Biochemist: The target is a bacterial OsmC-like protein, and the binder is a 65-residue minibinder.

Target sequence: MPELQEEVTVHLINDKVRFTGVSGANPDQPVTFDYKPPLGDGQGYNGLELLLMSFSGCSATAIVYLLRKMRKTVSGLEVQAKGIRREEPPIKLEKIFIKFILNSKDTKDTDIQRAIQLAEQAACPVWQMIKNNVEVVTEYEILS

Starting design: RKKRIFRRRNSDDDDVEVVEYYDEDDEDDEDLIKLLKKLLKDDDDDDDPDFRANLQALLNKKLNQ

A model of the two together, with the target as the first chain:
Amino acid sequence: MPELQEEVTVHLINDKVRFTGVSGANPDQPVTFDYKPPLGDGQGYNGLELLLMSFSGCSATAIVYLLRKMRKTVSGLEVQAKGIRREEPPIKLEKIFIKFILNSKDTKDTDIQRAIQLAEQAACPVWQMIKNNVEVVTEYEILS
Amino acid sequence: RKKRIFRRRNSDDDDVEVVEYYDEDDEDDEDLIKLLKKLLKDDDDDDDPDFRANLQALLNKKLNQ
Repeated sequence: MPELQEEVTVHLINDKVRFTGVSGANPDQPVTFDYKPPLGDGQGYNGLELLLMSFSGCSATAIVYLLRKMRKTVSGLEVQAKGIRREEPPIKLEKIFIKFILNSKDTKDTDIQRAIQLAEQAACPVWQMIKNNVEVVTEYEILS
Repeated sequence: RKKRIFRRRNSDDDDVEVVEYYDEDDEDDEDLIKLLKKLLKDDDDDDDPDFRANLQALLNKKLNQ
């Protein structure tokens, strides 16, 4: 049976609010958190940026997996994500624009549309966690 | 139901297509079910058990609707 937990540790590393985040599974790949001035110094990712990266990375992994299971060649994939915050409290993301830019010479529109649908409905756990709280607008482009 | 917006960009210029459709029609589910069955039929050694489990759960959900 697969492991049922994900573990990270986040350490405060200065006298303001800069942190190092450490993966339990991959401790040699730390990330830096920092908040905007004046509370922080803006010298790292903020929490909403890391949410966007988590969503982008998880959905991209699912899409590559699915396209390859469909026997398609994936020679490259770039994901661009933008989050729009609410104007009123609670200040959280209300909308995410996510664009998948695929390099593939044999993927058709219907193939990537099906992969995106399966990522949203099943294969991307991060998408499952956010889709009922944040509106997601999805785009794609296929480059050959 | 959610409306999906898909866009294709042409490498030559600003000739951008916005493709919109609803994904809740029964015909879309039938094609999705066929794809899920096909993807789950191939059980090779380097497949990922978590992706497979999530796809199987979606298939089971669609078959029970």

Where is the site?

Structural biologist: It spans a helical surface, including target Y65, K69 and L118, and a neighbouring strand around Y140. Every structure and outcome here is computed, however believable, and none is measured.

Biochemist: The first trial combines R8K, V19I, D29R and D46F. How does it fare?

Structural biologist: It is a predicted gain and becomes the parent sequence, the baseline for comparison. In the binder's first strand, K8 forms a salt bridge with target D109 and lies against Y140. Loop residue F46 newly meets target V64, Y65 and R68, while I19 and R29 contribute little contact. No single substitution can take the credit.

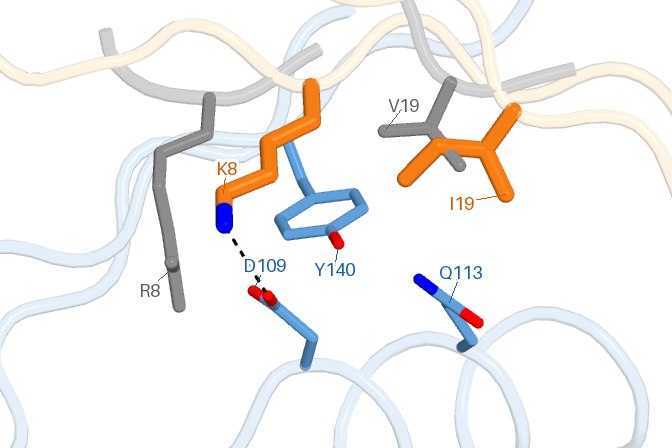
R8K and V19I near target D109, Q113 and Y140, with old side chains gray, new ones orange and target residues blue. Dashes in these pictures mark polar contacts in a single prediction; the text counts only contacts that most of the models share.

Biochemist: What about R7Y, V16Y, D28Y and D48P?

Structural biologist: That set underperforms in silico. The tyrosines all find target contacts and P48 meets target Y65, but binder L39 loses its backbone hydrogen bond to target K69 and its contact with M70. The cause is not isolated.

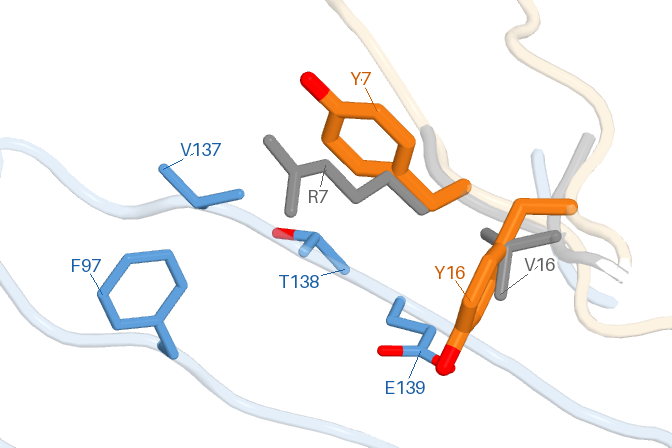
R7Y and V16Y beside target V137, T138 and E139.

Biochemist: And F6M, in the first strand?

Structural biologist: Predicted binding is essentially unchanged. Methionine covers the same target residues as phenylalanine, Q113, I116, T138 and Y140, so the ring seems dispensable.

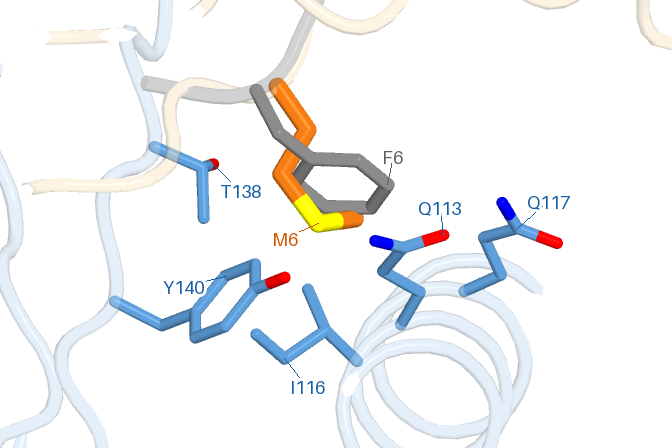
F6M among target Q113, I116, T138 and Y140.

Biochemist: Suppose F6M comes with L32M, in the first helix?

Structural biologist: The pair outperforms in silico, and both are kept. M32 retains leucine's contact with target L118 and also reaches R114, while binder L35 regains L118. Since F6M alone is neutral, the flexible M32 probably makes the difference, by itself or together with M6.

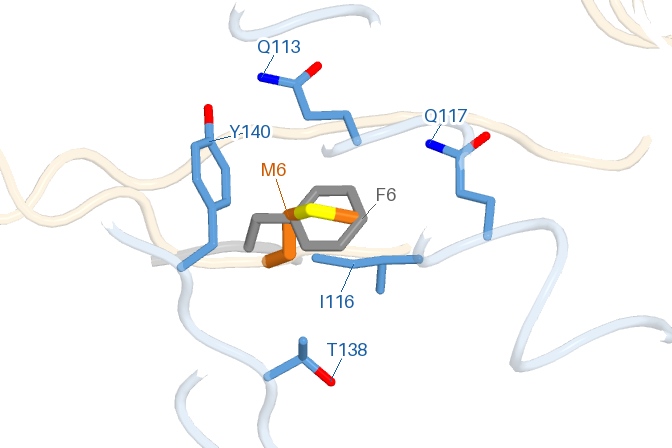
F6M with target Q113, I116, Q117 and Y140.

Biochemist: What do R7S and K8D do?

Structural biologist: They give a predicted loss. The backbone hydrogen bonds from binder positions 7 and 9 to the target strand disappear, as does the salt bridge to target D109. An aspartate would be expected to repel D109, and serine favors strands less than arginine does.

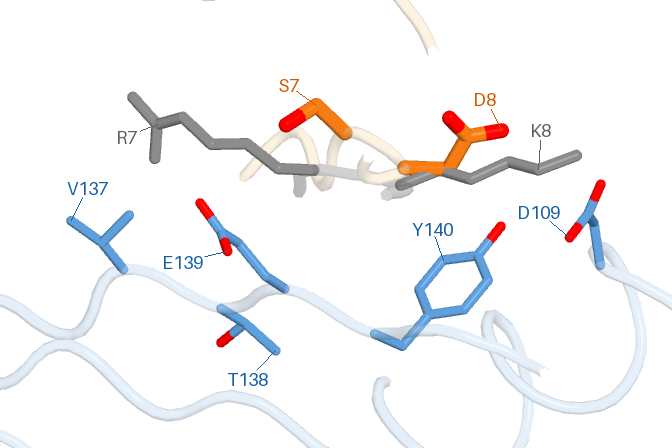
R7S and K8D near target D109, T138, E139 and Y140.

Biochemist: How about L35I, L39A, F51I and K62A, in the helices?

Structural biologist: The result is a poorer predicted binder. I35 keeps leucine's partners, but A39 gives up target M70 and the hydrogen bond to K69. I51 holds only Y65, where phenylalanine also covers target T61, A62 and A123. Smaller side chains plausibly leave this surface underfilled.

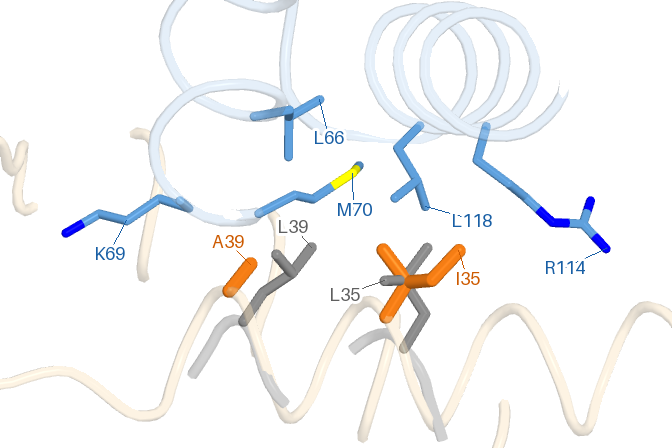
L35I and L39A facing target K69, M70, R114 and L118.

Biochemist: And D47A, in the loop between the helices?

Structural biologist: It underperforms in silico. Aspartate hydrogen-bonds to target Y65 and pairs with the positive K69. Alanine can do neither, which likely explains the drop.

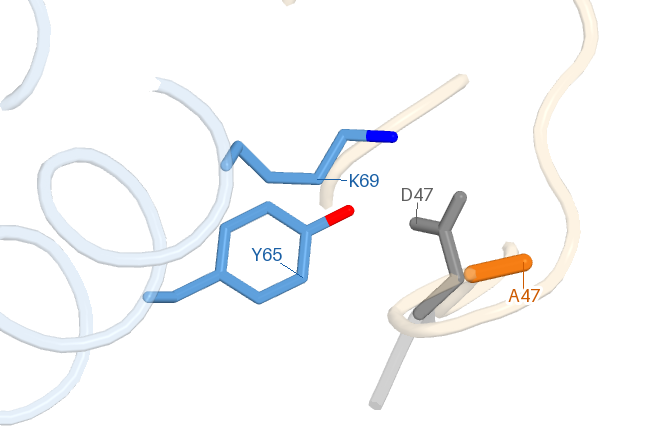
D47A beside target Y65 and K69.

Biochemist: What happens with D28Y alone?

Structural biologist: It yields a better predicted binder and is carried forward. This first-helix position trades a salt bridge with target R114 for hydrogen bonds to Q117 and Q121, with the ring resting against Q117. Tyrosine's mix of flat surface and polar tip seems to suit these glutamines.

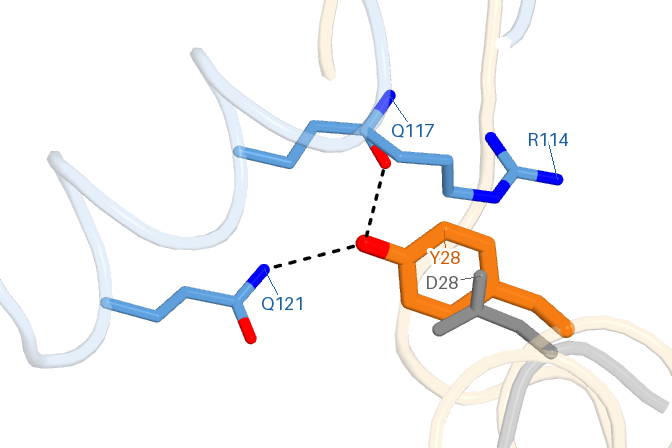
D28Y with target R114, Q117 and Q121.

Biochemist: Then K8N, S11Y, Y21N and M32Q?

Structural biologist: A large predicted loss follows, and the binder shifts on the target. N8 loses target D109 and Y140, N21 loses Q117, and polar Q32 leaves L118 for Q121. Y11 lands on target E135, and binder position 7 loses its backbone pairing with T138. Removing several anchors together may be what displaces it.

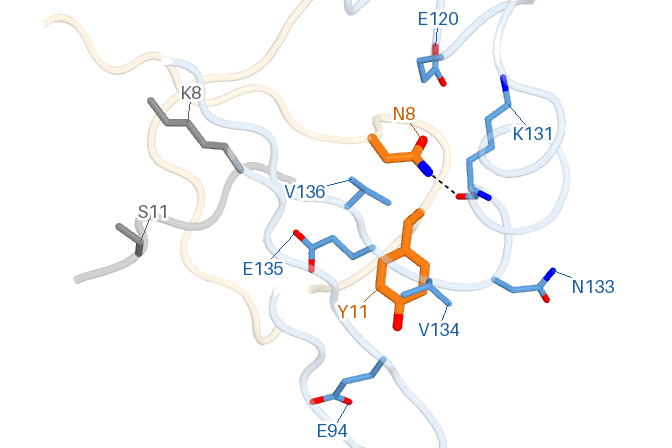
K8N and S11Y near target K131, V134 and E135, with the old binder laid onto the new pose.

Biochemist: What of R9P, D23E, D31N and F46N?

Structural biologist: Together they make a poorer predicted binder. Proline lacks the amide hydrogen used in strand pairing, and position 9 loses its backbone bond to target Y140 along with its salt bridge to E139. N46 also leaves target Y65 and R68, while E23 gains a hydrogen bond to Q121. Proline is a reasonable suspect, though untested alone.

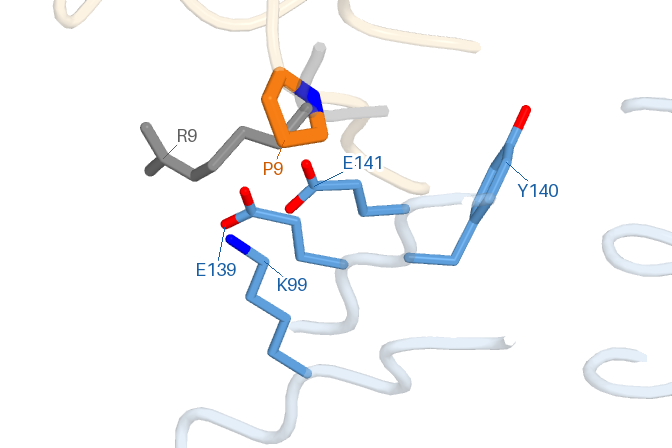
R9P beside target K99, E139, Y140 and E141.

Biochemist: And R7Y by itself?

Structural biologist: That outperforms in silico and joins the parent sequence. Like arginine, tyrosine lies over target V137 and E139 and pairs through its backbone with T138 and Y140. The contacts don't explain the gain, though tyrosine's preference for strands might.

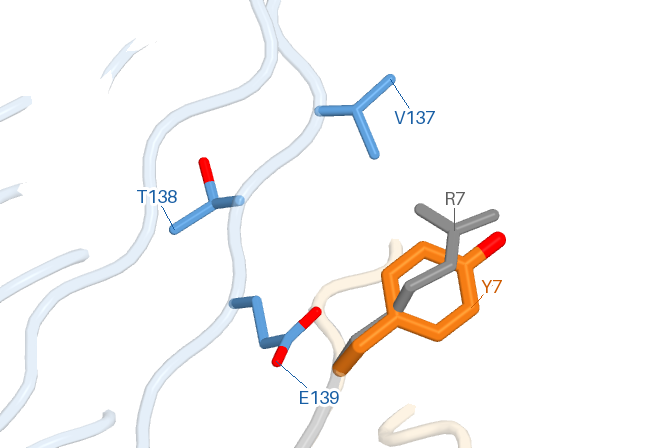
R7Y against target V137, T138 and E139.

Biochemist: How does L55F do, in the second helix?

Structural biologist: It underperforms in silico by a wide margin. Leucine touches target L66, and phenylalanine adds Y65, A122 and A123, but binder L39 loses M70 and its hydrogen bond to K69. The ring may be too bulky, prying the neighbouring helix away.

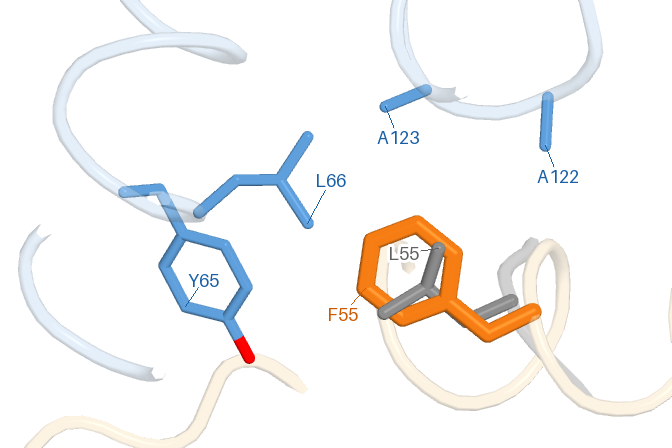
L55F among target Y65, L66, A122 and A123.

Biochemist: What about S11R, just past the first strand?

Structural biologist: The prediction is about level. Serine already touches target E141, and arginine adds a salt bridge there and reaches L143. An exposed ion pair may hardly repay the water it displaces.

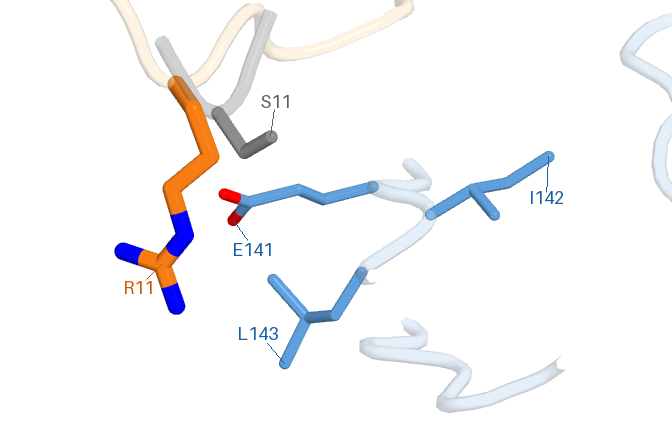
S11R near target E141 and L143.

Biochemist: And D47P?

Structural biologist: Proline brings a predicted loss. It rests against target Y65 but, like alanine, forfeits the hydrogen bond and the K69 salt bridge. Both results suggest that the carboxylate matters.

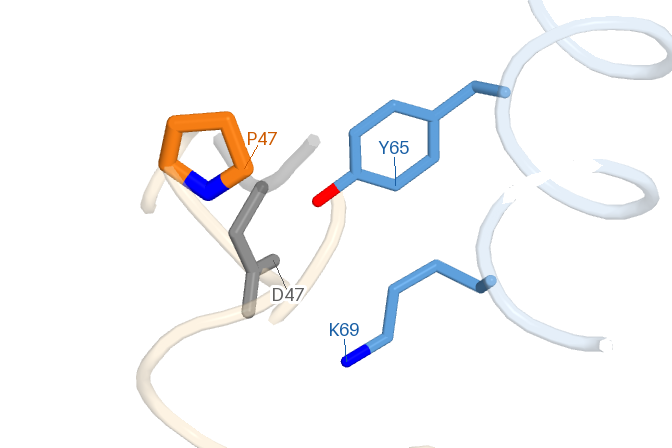
D47P beside target Y65 and K69.

Biochemist: What does F46Q do next door?

Structural biologist: It makes no clear difference to predicted binding. Glutamine abandons the ring's contacts with target V64, Y65 and R68, so these apparently add little.

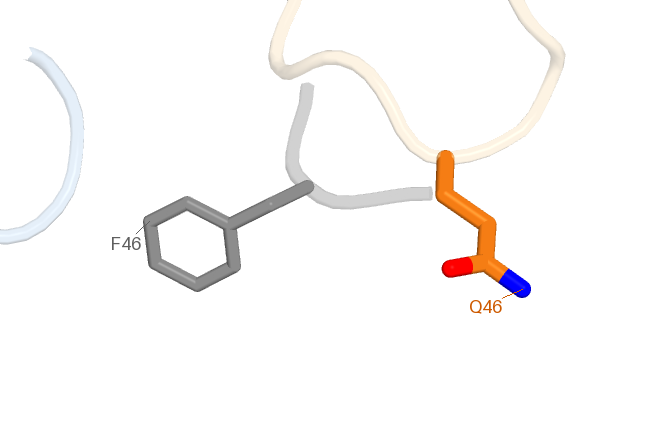
F46Q, with the old binder laid onto the new pose and no target residue close enough to draw.

Biochemist: How about Y7F, N10S, Y28W and D31E?

Structural biologist: That is a much poorer predicted binder. F7 keeps its strand contacts, and S10 stays clear of the target. W28 moves to target R114, giving up the hydrogen bonds to Q117 and Q121, and E31's new salt bridge with R114 does not rescue the design.

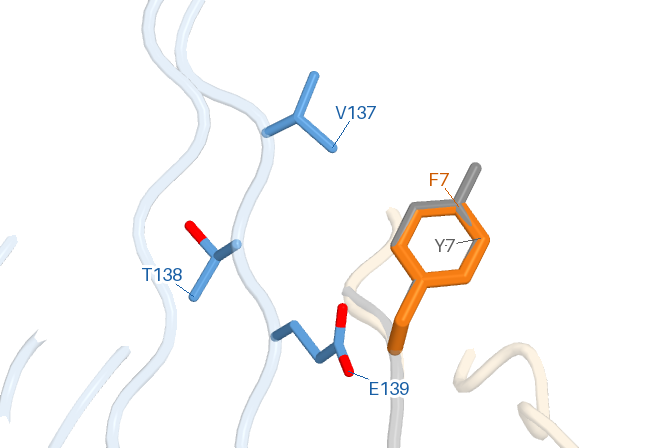
Y7F alongside target V137, T138 and E139.

Biochemist: And Y7F on its own?

Structural biologist: It ties with the parent sequence in silico. The contacts persist, so the hydroxyl appears unnecessary. That points to the other substitutions in the previous trial, most plausibly Y28W.

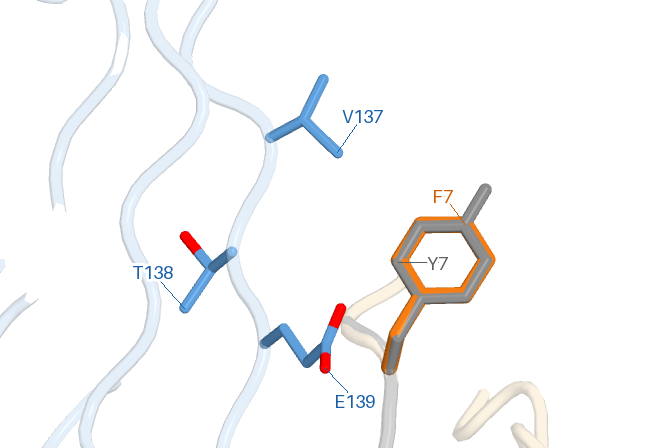
Y7F with target V137, T138 and E139.

Biochemist: What comes of S11R, V16Y, D23E and D48L?

Structural biologist: They produce a predicted gain, and all are kept. R11 again pairs with target E141, second-strand Y16 reaches E139, and E23 hydrogen-bonds to Q121 despite the nearby negative E120. L48 has no lasting contact. S11R alone is neutral, so the benefit presumably involves the others.

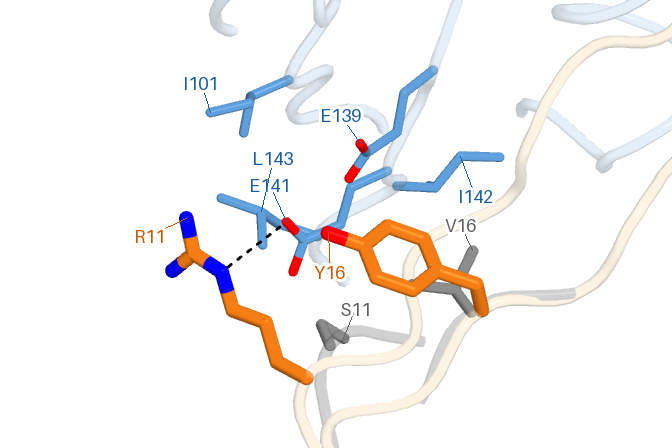
S11R and V16Y near target E139, E141 and L143.

Biochemist: And E23S, in the loop after the second strand?

Structural biologist: Predicted binding holds steady. Serine loses both the hydrogen bond to target Q121 and the repulsion from E120, which may cancel out.

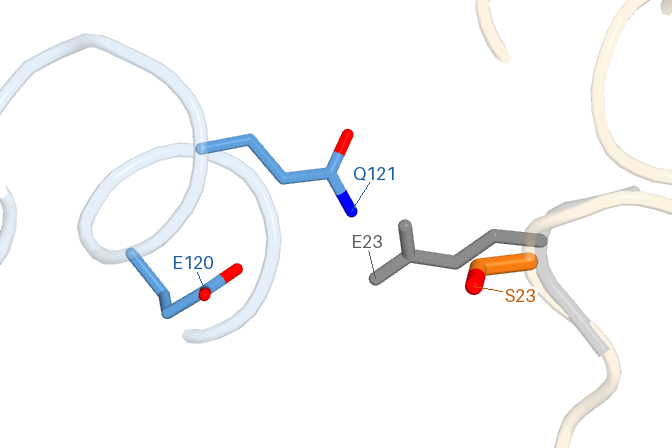
E23S near target E120 and Q121.

Biochemist: Which design comes out best overall?

Structural biologist: The one carrying F6M, R7Y, R8K, S11R, V16Y, V19I, D23E, D28Y, D29R, L32M, D46F and D48L. It is a far better predicted binder than the start, with a confidently modelled interface.

Final design: RKKRIMYKRNRDDDDYEVIEYYEEDDEYREDMIKLLKKLLKDDDDFDLPDFRANLQALLNKKLNQ

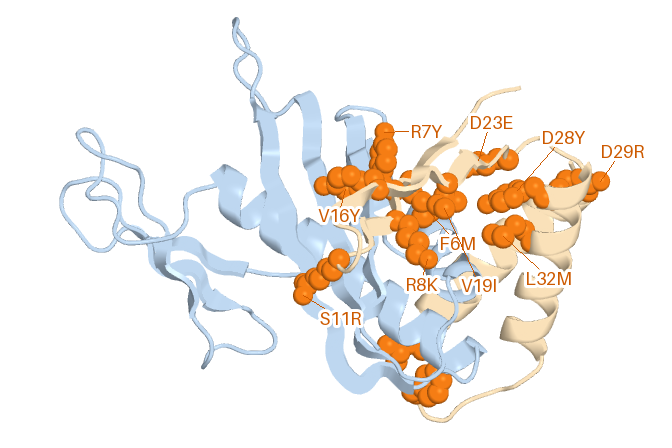
The final complex, with the target pale blue, the binder pale orange and side chains that differ from the start as orange spheres.

Biochemist: So what does this target want from a binder?

Structural biologist: The predictions favor a strand whose positions 7 and 9 pair with target T138 and Y140. It takes methionine or phenylalanine at 6, an aromatic ring at 7 and probably lysine at 8, facing target D109.

On the helical surface, they favor binder Y28 against the target's glutamines, M32 on L118, and D47 engaging Y65 and K69. Binder L35, L39, F51 and L55 supply the surrounding hydrophobic contact, while positions 11, 23 and 46 tolerate some change.

They argue against phenylalanine at 55 and against removing the carboxylate at 47. Less certainly, since these come in combinations, they disfavor proline at 9, aspartate at 8, tryptophan at 28, glutamine at 32 and smaller side chains at 39 and 51.